# Side-chain replacements in a minibinder for an Ectothiorhodospira marina RNA-binding protein

The target was an RNA-binding protein from Ectothiorhodospira marina.

Target sequence: MTVQDTLTRYASGDSYLRVEVRALKLRGLFILVGTLLATMPTPQQIKHLRALAHDKKPVVSLGRHGLTDAVLEELDIALNHHELIKVKVGVGDRELRDQVVTQMCERSGAALVQRIGNIAILFRRNPEKPVVKLP

Starting binder: PSRSEEEQMPRDLKEIGSLMMIGNVYKVLSYDAAEGGDPEVARKRRQMAEKYLRKALQAVKNYLDN

Modelled complex:
């Protein structure tokens, strides 16, 4: 094996491994995007969900301690039962409430349907026992 | 995709997913503010959505390059 052959193998071997690793990483990204798209309602579905939620009462309220593990468990139970819920977010100023709402959706896996004052309307499909019909 | 691949999601992918989710929430908040007649709040929330989208794209680049 010559010096030239060694340099060629080094460059080729590294690029071949990078191609395989990049393909695996792209598969992971594709699965992630597919999961996010499956959990996010379309604009037509959001309009439908907003109409369904209009007369609902809040079933979860955030207190002064914000988004605790206990609140997240309560959210998970409520979302599994109802799929579509109102949450009262009576914390802080507008920007803090925005941050809490984003954390709530991120950590619960629920989509934000609407935000009205101190109320956030959340949706999370329960494929084991679907309750809400979507167009 | 198999459920074992989803259960073994790396922390880098979780970060990308979190950034994208946060951006989407700000986008919905921006639309609600615009419909409620508060264009300044809508603009600020849109700027936050754009910020998190840029963070997500940088995280994708870092993930693919490393």
């Amino acid at each position: 094996m010559t010096v030239q052959d060694t340099l060629t193998r080094y460059a080729s071997g590294d690029s071949y491994l990078r191609v395989e690793v990049r393909a695996l990483k792209l598969r992971g990204l594709f699965i992630l995007v597919g999961t996010l798209l499956a959990t996010m309602p379309t604009p037509q579905q959001i309009k439908h969900l907003r109409a369904l939620a209009h007369d609902k009462k809040p079933v979860v309220s955030l207190g002064r301690h914000g988004l605790t593990d206990a609140v997240l468990e309560e959210l998970d139970i409520a979302l599994n039962h109802h799929e579509l819920i109102k949450v009262k977010v009576g914390v802080g100023d507008r920007e803090l409430r925005d941050q809490v709402v984003t954390q709530m959706c991120e950590r619960s896996g629920a989509a934000l349907v609407q935000r009205i004052g101190n109320i956030a309307i959340l949706f999370r499909r329960n494929p084991e026992k679907p309750v809400v019909k979507l167009p | 995709p198999s459920r074992s691949e989803e259960e073994q999601m790396p922390r880098d992918l979780k970060e990308i997913g979190s950034l994208m989710m946060i951006g989407n929430v700000y986008k919905v908040l921006s639309y609600d503010a615009a419909e409620g007649g508060d264009p300044e709040v809508a603009r600020k929330r849109r700027q936050m959505a754009e910020k998190y989208l840029r963070k997500a794209l940088q995280a994708v680049k870092n993930y693919l390059d490393n």

None of these binders was made or assayed, so all structures and binding effects below are computed predictions.

## Candidate 1: M9→I/M20→F

M9→I/M20→F improved predicted binding and became the running best. On the binder's first helix, M9 had no stable partner, whereas I9 rested against target K25. F20 kept the methionine's contact with target L36. Both new side chains are less flexible than methionine and may have fitted these nonpolar surfaces better, including the hydrocarbon stem of the lysine, but their contributions could not be separated.

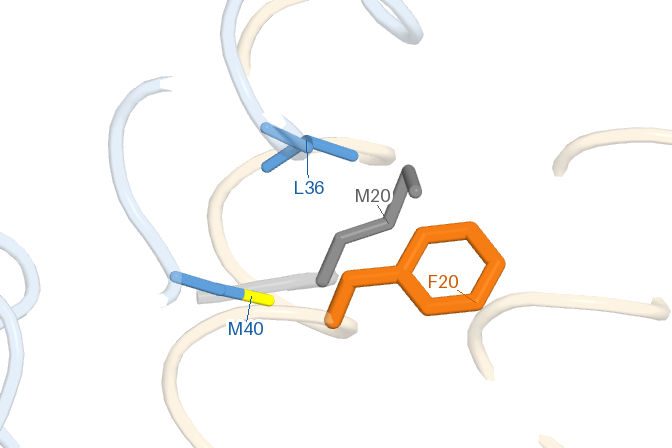
M20→F beside target L36 and M40, with the old side chain in gray, the new one in orange and target residues in blue. Dashes in these pictures mark polar contacts in a single prediction; the text counts only contacts that most of the models share.

## Candidate 2: S18→K/N24→E

With S18→K/N24→E, predicted binding was essentially unchanged, and neither replacement was kept. Binder K18 still touched target E106 but lost the serine's hydrogen bond, and no salt bridge took its place. Binder E24 lay against target M40 as the asparagine had. Opposite charges placed side by side do not necessarily pair up.

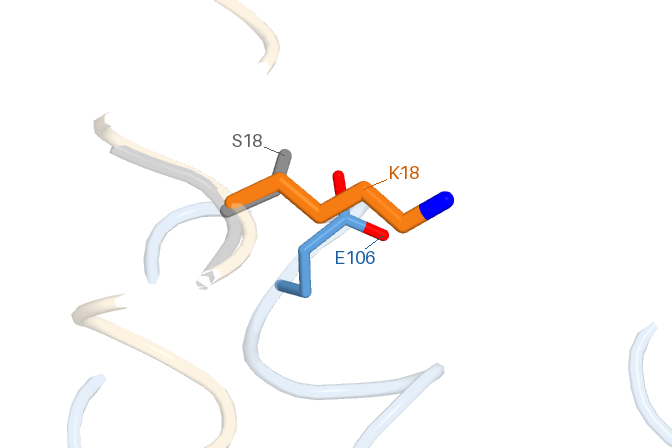
S18→K next to target E106.

## Candidate 3: V41→G/Y63→T

V41→G/Y63→T, both in the second helix, ranked level with the running best and was set aside. Binder G41 only grazed target R94, which valine had contacted. T63 stayed against target K25 and kept the hydrogen bond made by its own backbone, though tyrosine's bond to the K25 backbone was lost. Neither original side chain appeared essential.

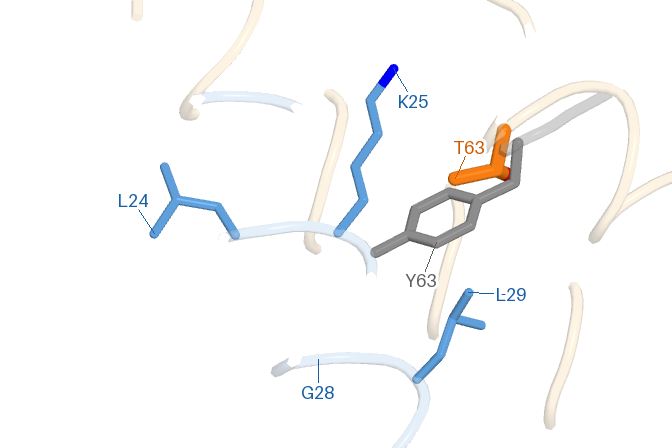
Y63→T near target L24, K25, G28 and L29.

## Candidate 4: I16→F/Y26→R

I16→F/Y26→R brought a large predicted loss and was discarded. In the running best, binder I16 sat against target L32 and binder Y26 against target T102. The new design could not be placed reliably on the target, so no new contacts were available to explain the result. Crowding by the phenylalanine and removal of the ring at 26 were both possible causes.

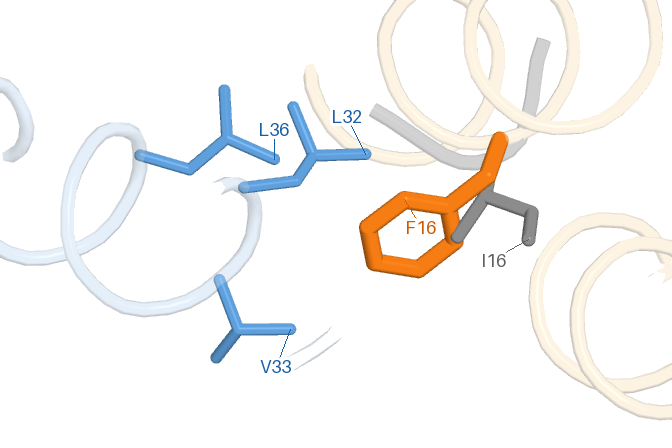
I16→F with target L32, V33 and L36.

## Candidate 5: F20→L/Y26→D

F20→L/Y26→D ranked lower and was not kept. Binder L20 still reached target L36, but D26 lost the tyrosine's contact with target T102 and found no other. A short acid probably suits this area poorly, since it covers little surface and target D98 carries the same charge nearby. The smaller side chain at 20 may also have contributed.

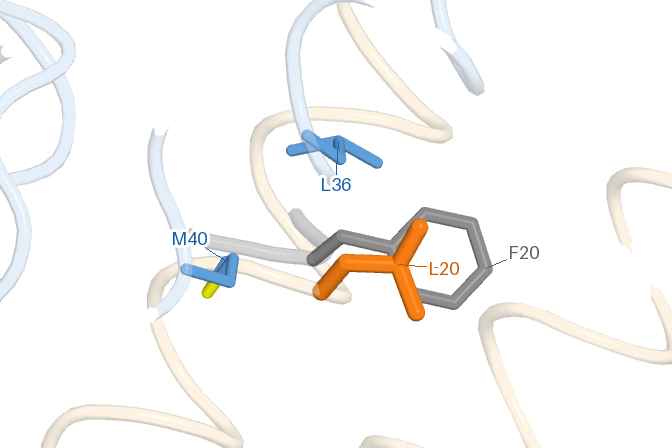
F20→L alongside target L36 and M40.

## Candidate 6: L29→R/E35→D

L29→R/E35→D was computed to be strongly unfavorable, so the running best stood. Binder L29 had nestled among target D98, L112 and R115. Arginine formed a salt bridge with D98 but let go of the others. Binder D35, a carbon shorter than glutamate, lost the salt bridge to target R50.

The whole binder also shifted, pulling its I9 away from target K25 and its L13 away from target G28 and L29. The new ion pair apparently could not make up for this disruption.

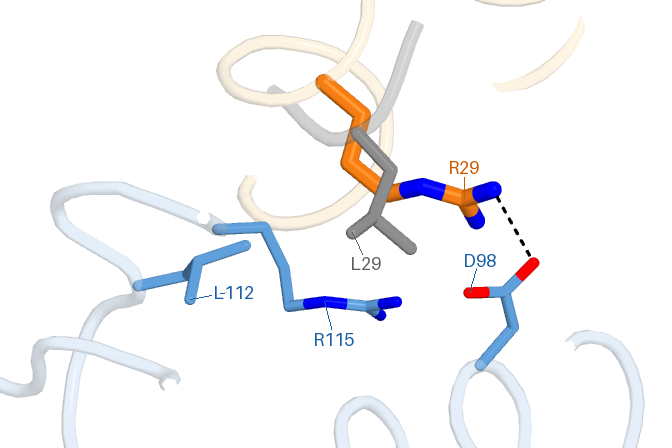
L29→R among target D98, L112 and R115.

## Candidate 7: G17→V/D32→W

G17→V/D32→W was predicted to diminish binding and was dropped. Binder D32 had made a salt bridge with target R50 and a hydrogen bond to the R115 backbone. Tryptophan gave these up, spreading over target I46, R50 and Q114 and bonding to the V113 backbone. Binder V17 gained contact with target L32 while binder I16 lost it, and binder I9 and L13 also lost contacts. The added bulk seemed to displace existing interactions.

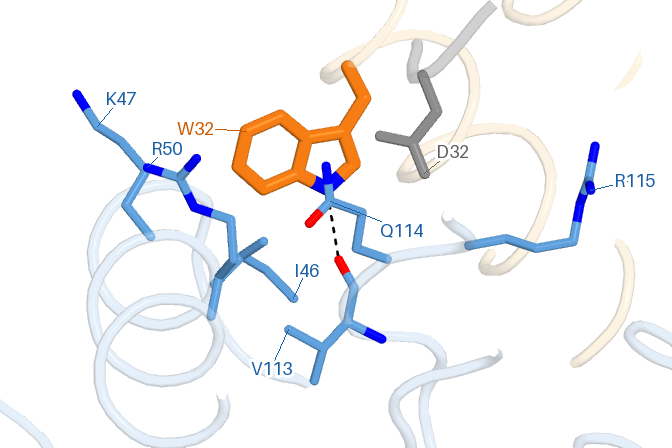
D32→W with target I46, R50, V113, Q114 and R115.

## Candidate 8: E6→L/Y26→W

E6→L/Y26→W ranked higher, and both replacements were carried forward. Binder E6 had no lasting contact, but L6 reached target Y10 and V21, and binder P1 and R3 settled onto the same patch. W26 retained the contact with target T102 and extended to D98. Either the new hydrophobic contact near the N-terminus or the broader ring could have supplied the predicted gain.

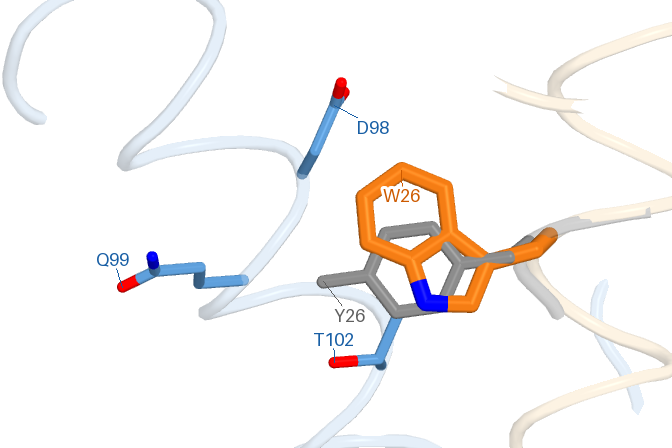
Y26→W beside target D98, Q99 and T102.

## Candidate 9: L6→M/V41→R

L6→M/V41→R was computed to be neutral and was not adopted. Binder M6 no longer held target Y10 or V21, and binder R41 still touched target R94 while bringing a like charge close to it. That the leucine's contacts could go at no evident cost hinted that W26 had mattered more in the previous candidate, although this was not a clean test.

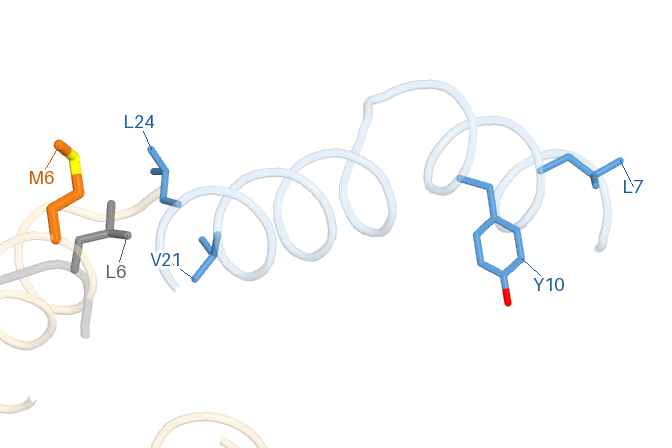
L6→M near target L7, Y10, V21 and L24.

## Candidate 10: E7→D/I9→E

E7→D/I9→E reduced predicted binding and was rejected. Binder position 7 had no stable partner with either acid. I9 had leaned on target L24 and K25, whereas E9 engaged neither, despite the lysine's positive charge. Binder P1, R3 and L6 lost contacts too. The likelier cause was the removal of a hydrophobic side chain at 9.

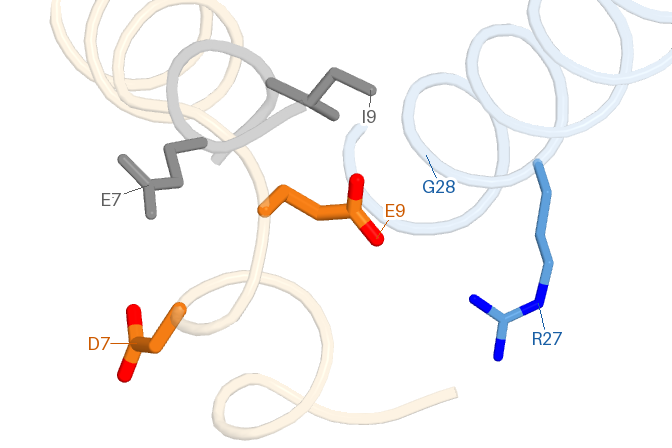
I9→E/E7→D with target R27 and G28, the old binder superimposed on the new pose.

## Candidate 11: S2→V/R3→Y

S2→V/R3→Y left predicted binding about the same, and the running best was retained. Binder S2 had brushed target Y10, while R3 had lain against it and formed a backbone hydrogen bond. Neither new residue held on to the target, and binder P1 and L6 lost contacts as well. Much the same N-terminal contacts had vanished in candidate 10, which strengthened the case that position 9 explained that predicted loss.

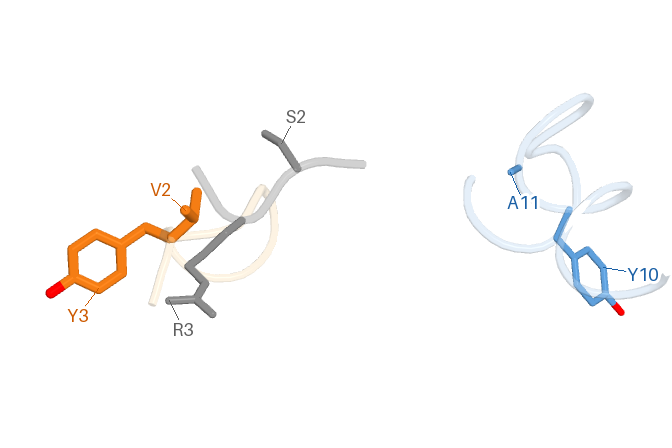
R3→Y/S2→V near target Y10 and A11.

## Candidate 12: G23→M/V25→A

G23→M/V25→A was predicted to boost binding and became the running best. Binder A25 kept its contact with target T102 and C105 but, unlike valine, did not reach V101 or L112. Nearby, binder M21 gained target T39 and A110, while M23 had no steady partner, like the glycine before it.

A smaller residue at 25 may have let the helix seat better. Both replacements also favor helix formation, which could have helped without any direct contact.

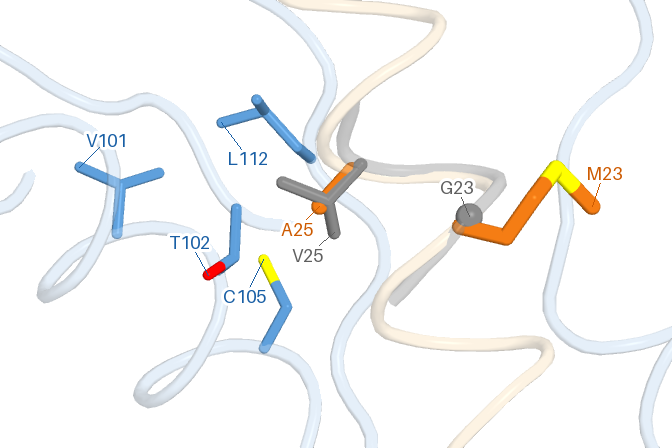
V25→A/G23→M with target V101, T102, C105 and L112.

## Candidate 13: L13→A/L29→P

L13→A/L29→P ranked far lower and was discarded. Binder L13 had covered target G28 and L29, whereas alanine only skimmed the surface. Binder P29 kept target L112 and R115 but lost D98, and the salt bridge from binder E35 to target R50 disappeared. Proline lacks the backbone NH needed for helical hydrogen bonding, so local distortion may have compounded the lost packing at 13.

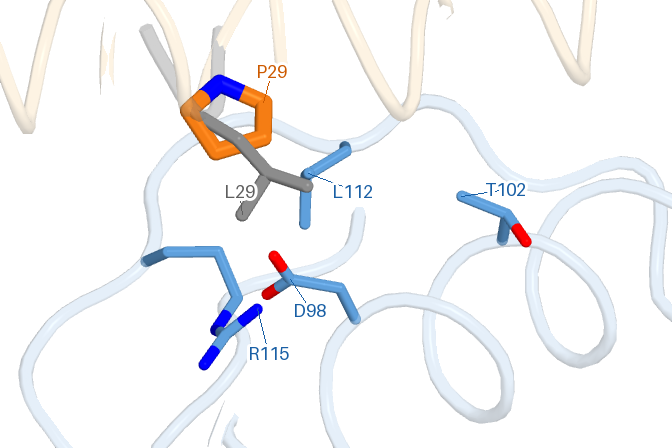
L29→P among target D98, T102, L112 and R115.

## Candidate 14: A25→V/R45→D

A25→V/R45→D gave a predicted loss and was not kept. Binder R45, on the second helix, had formed a salt bridge with target D98 despite lying near target R94 and R115. Aspartate put a like charge beside D98 instead. Restoring binder V25 recovered contact with target L112, while binder W26 came away from target Q99 and T102. Both the charge reversal and the extra bulk were plausible causes.

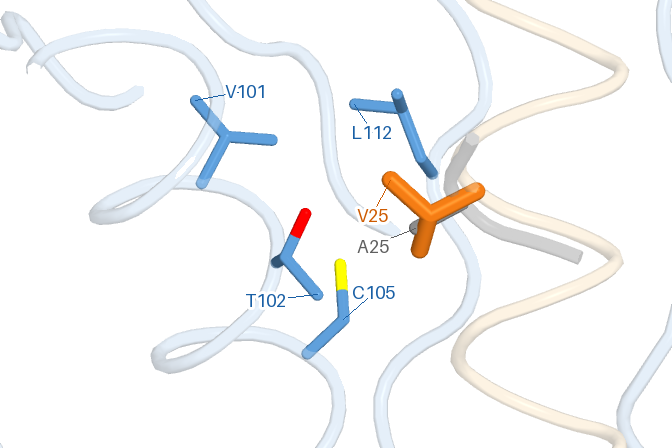
A25→V facing target V101, T102, C105 and L112.

## Candidate 15: L13→M/N66→W

L13→M/N66→W was computed to be unfavorable, leaving the running best in place. Binder M13 kept target G28 and L29 and added L32. At the binder's C-terminus, N66 had only grazed target K25, and W66 found no stable partner. The contacts did not explain the result, though methionine's flexibility or an exposed tryptophan might have carried a cost.

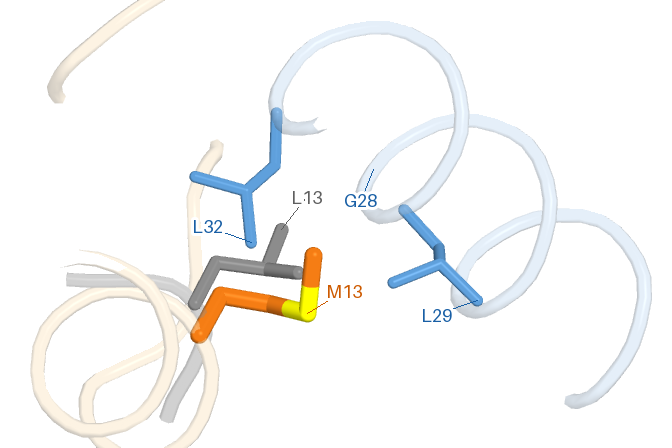
L13→M beside target G28, L29 and L32.

## Candidate 16: P10→E/N24→R

P10→E/N24→R made no appreciable difference to predicted binding and was not adopted. Binder position 10 stayed without a steady contact. R24 remained against target M40 and added hydrogen bonds to T39 and the L36 backbone, but binder M21 and P1 lost contacts. The changes may have offset each other, and surface hydrogen bonds often yield little because they compete with water.

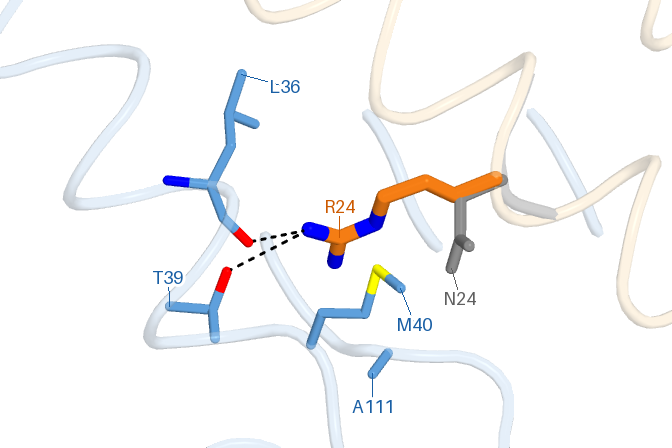
N24→R with target L36, T39, M40 and A111.

## The overall best and what the predictions favored

Candidate 12 was the overall best and ranked far higher than the start, with a confidently modelled interface. It carried E6→L/M9→I/M20→F/G23→M/V25→A/Y26→W.

Final binder: PSRSELEQIPRDLKEIGSLFMIMNAWKVLSYDAAEGGDPEVARKRRQMAEKYLRKALQAVKNYLDN

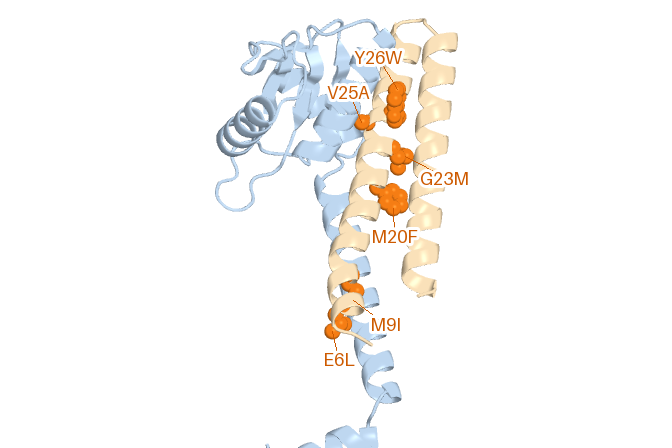
The final complex, with the target in pale blue, the binder in pale orange and side chains that differ from the start as orange spheres.

The predictions favored a continuous first helix with a mostly hydrophobic face. Binder I9 met target K25, L13 covered target G28 and L29, I16 met target L32, and F20 and M21 lay against target L36. Farther along, the preferred combination was a small residue at 25 facing target T102 and C105, a large aromatic at 26 across target D98, Q99 and T102, and leucine at 29 against target L112 and R115. Because replacements came in pairs, each preference remained an inference.

Charges were favored where they had established partners: binder D32 and E35 with target R50, and binder R45 with target D98. The binder's N-terminal tip and positions 10, 18, 24, 41 and 63 tolerated the replacements tried.

The predictions argued against an acid at binder position 9 or 45, either charge at 26, arginine or proline at 29, and alanine or methionine at 13. They also disfavored designs that added bulk at 16, 17 or 32 or gave up the salt bridges to target R50.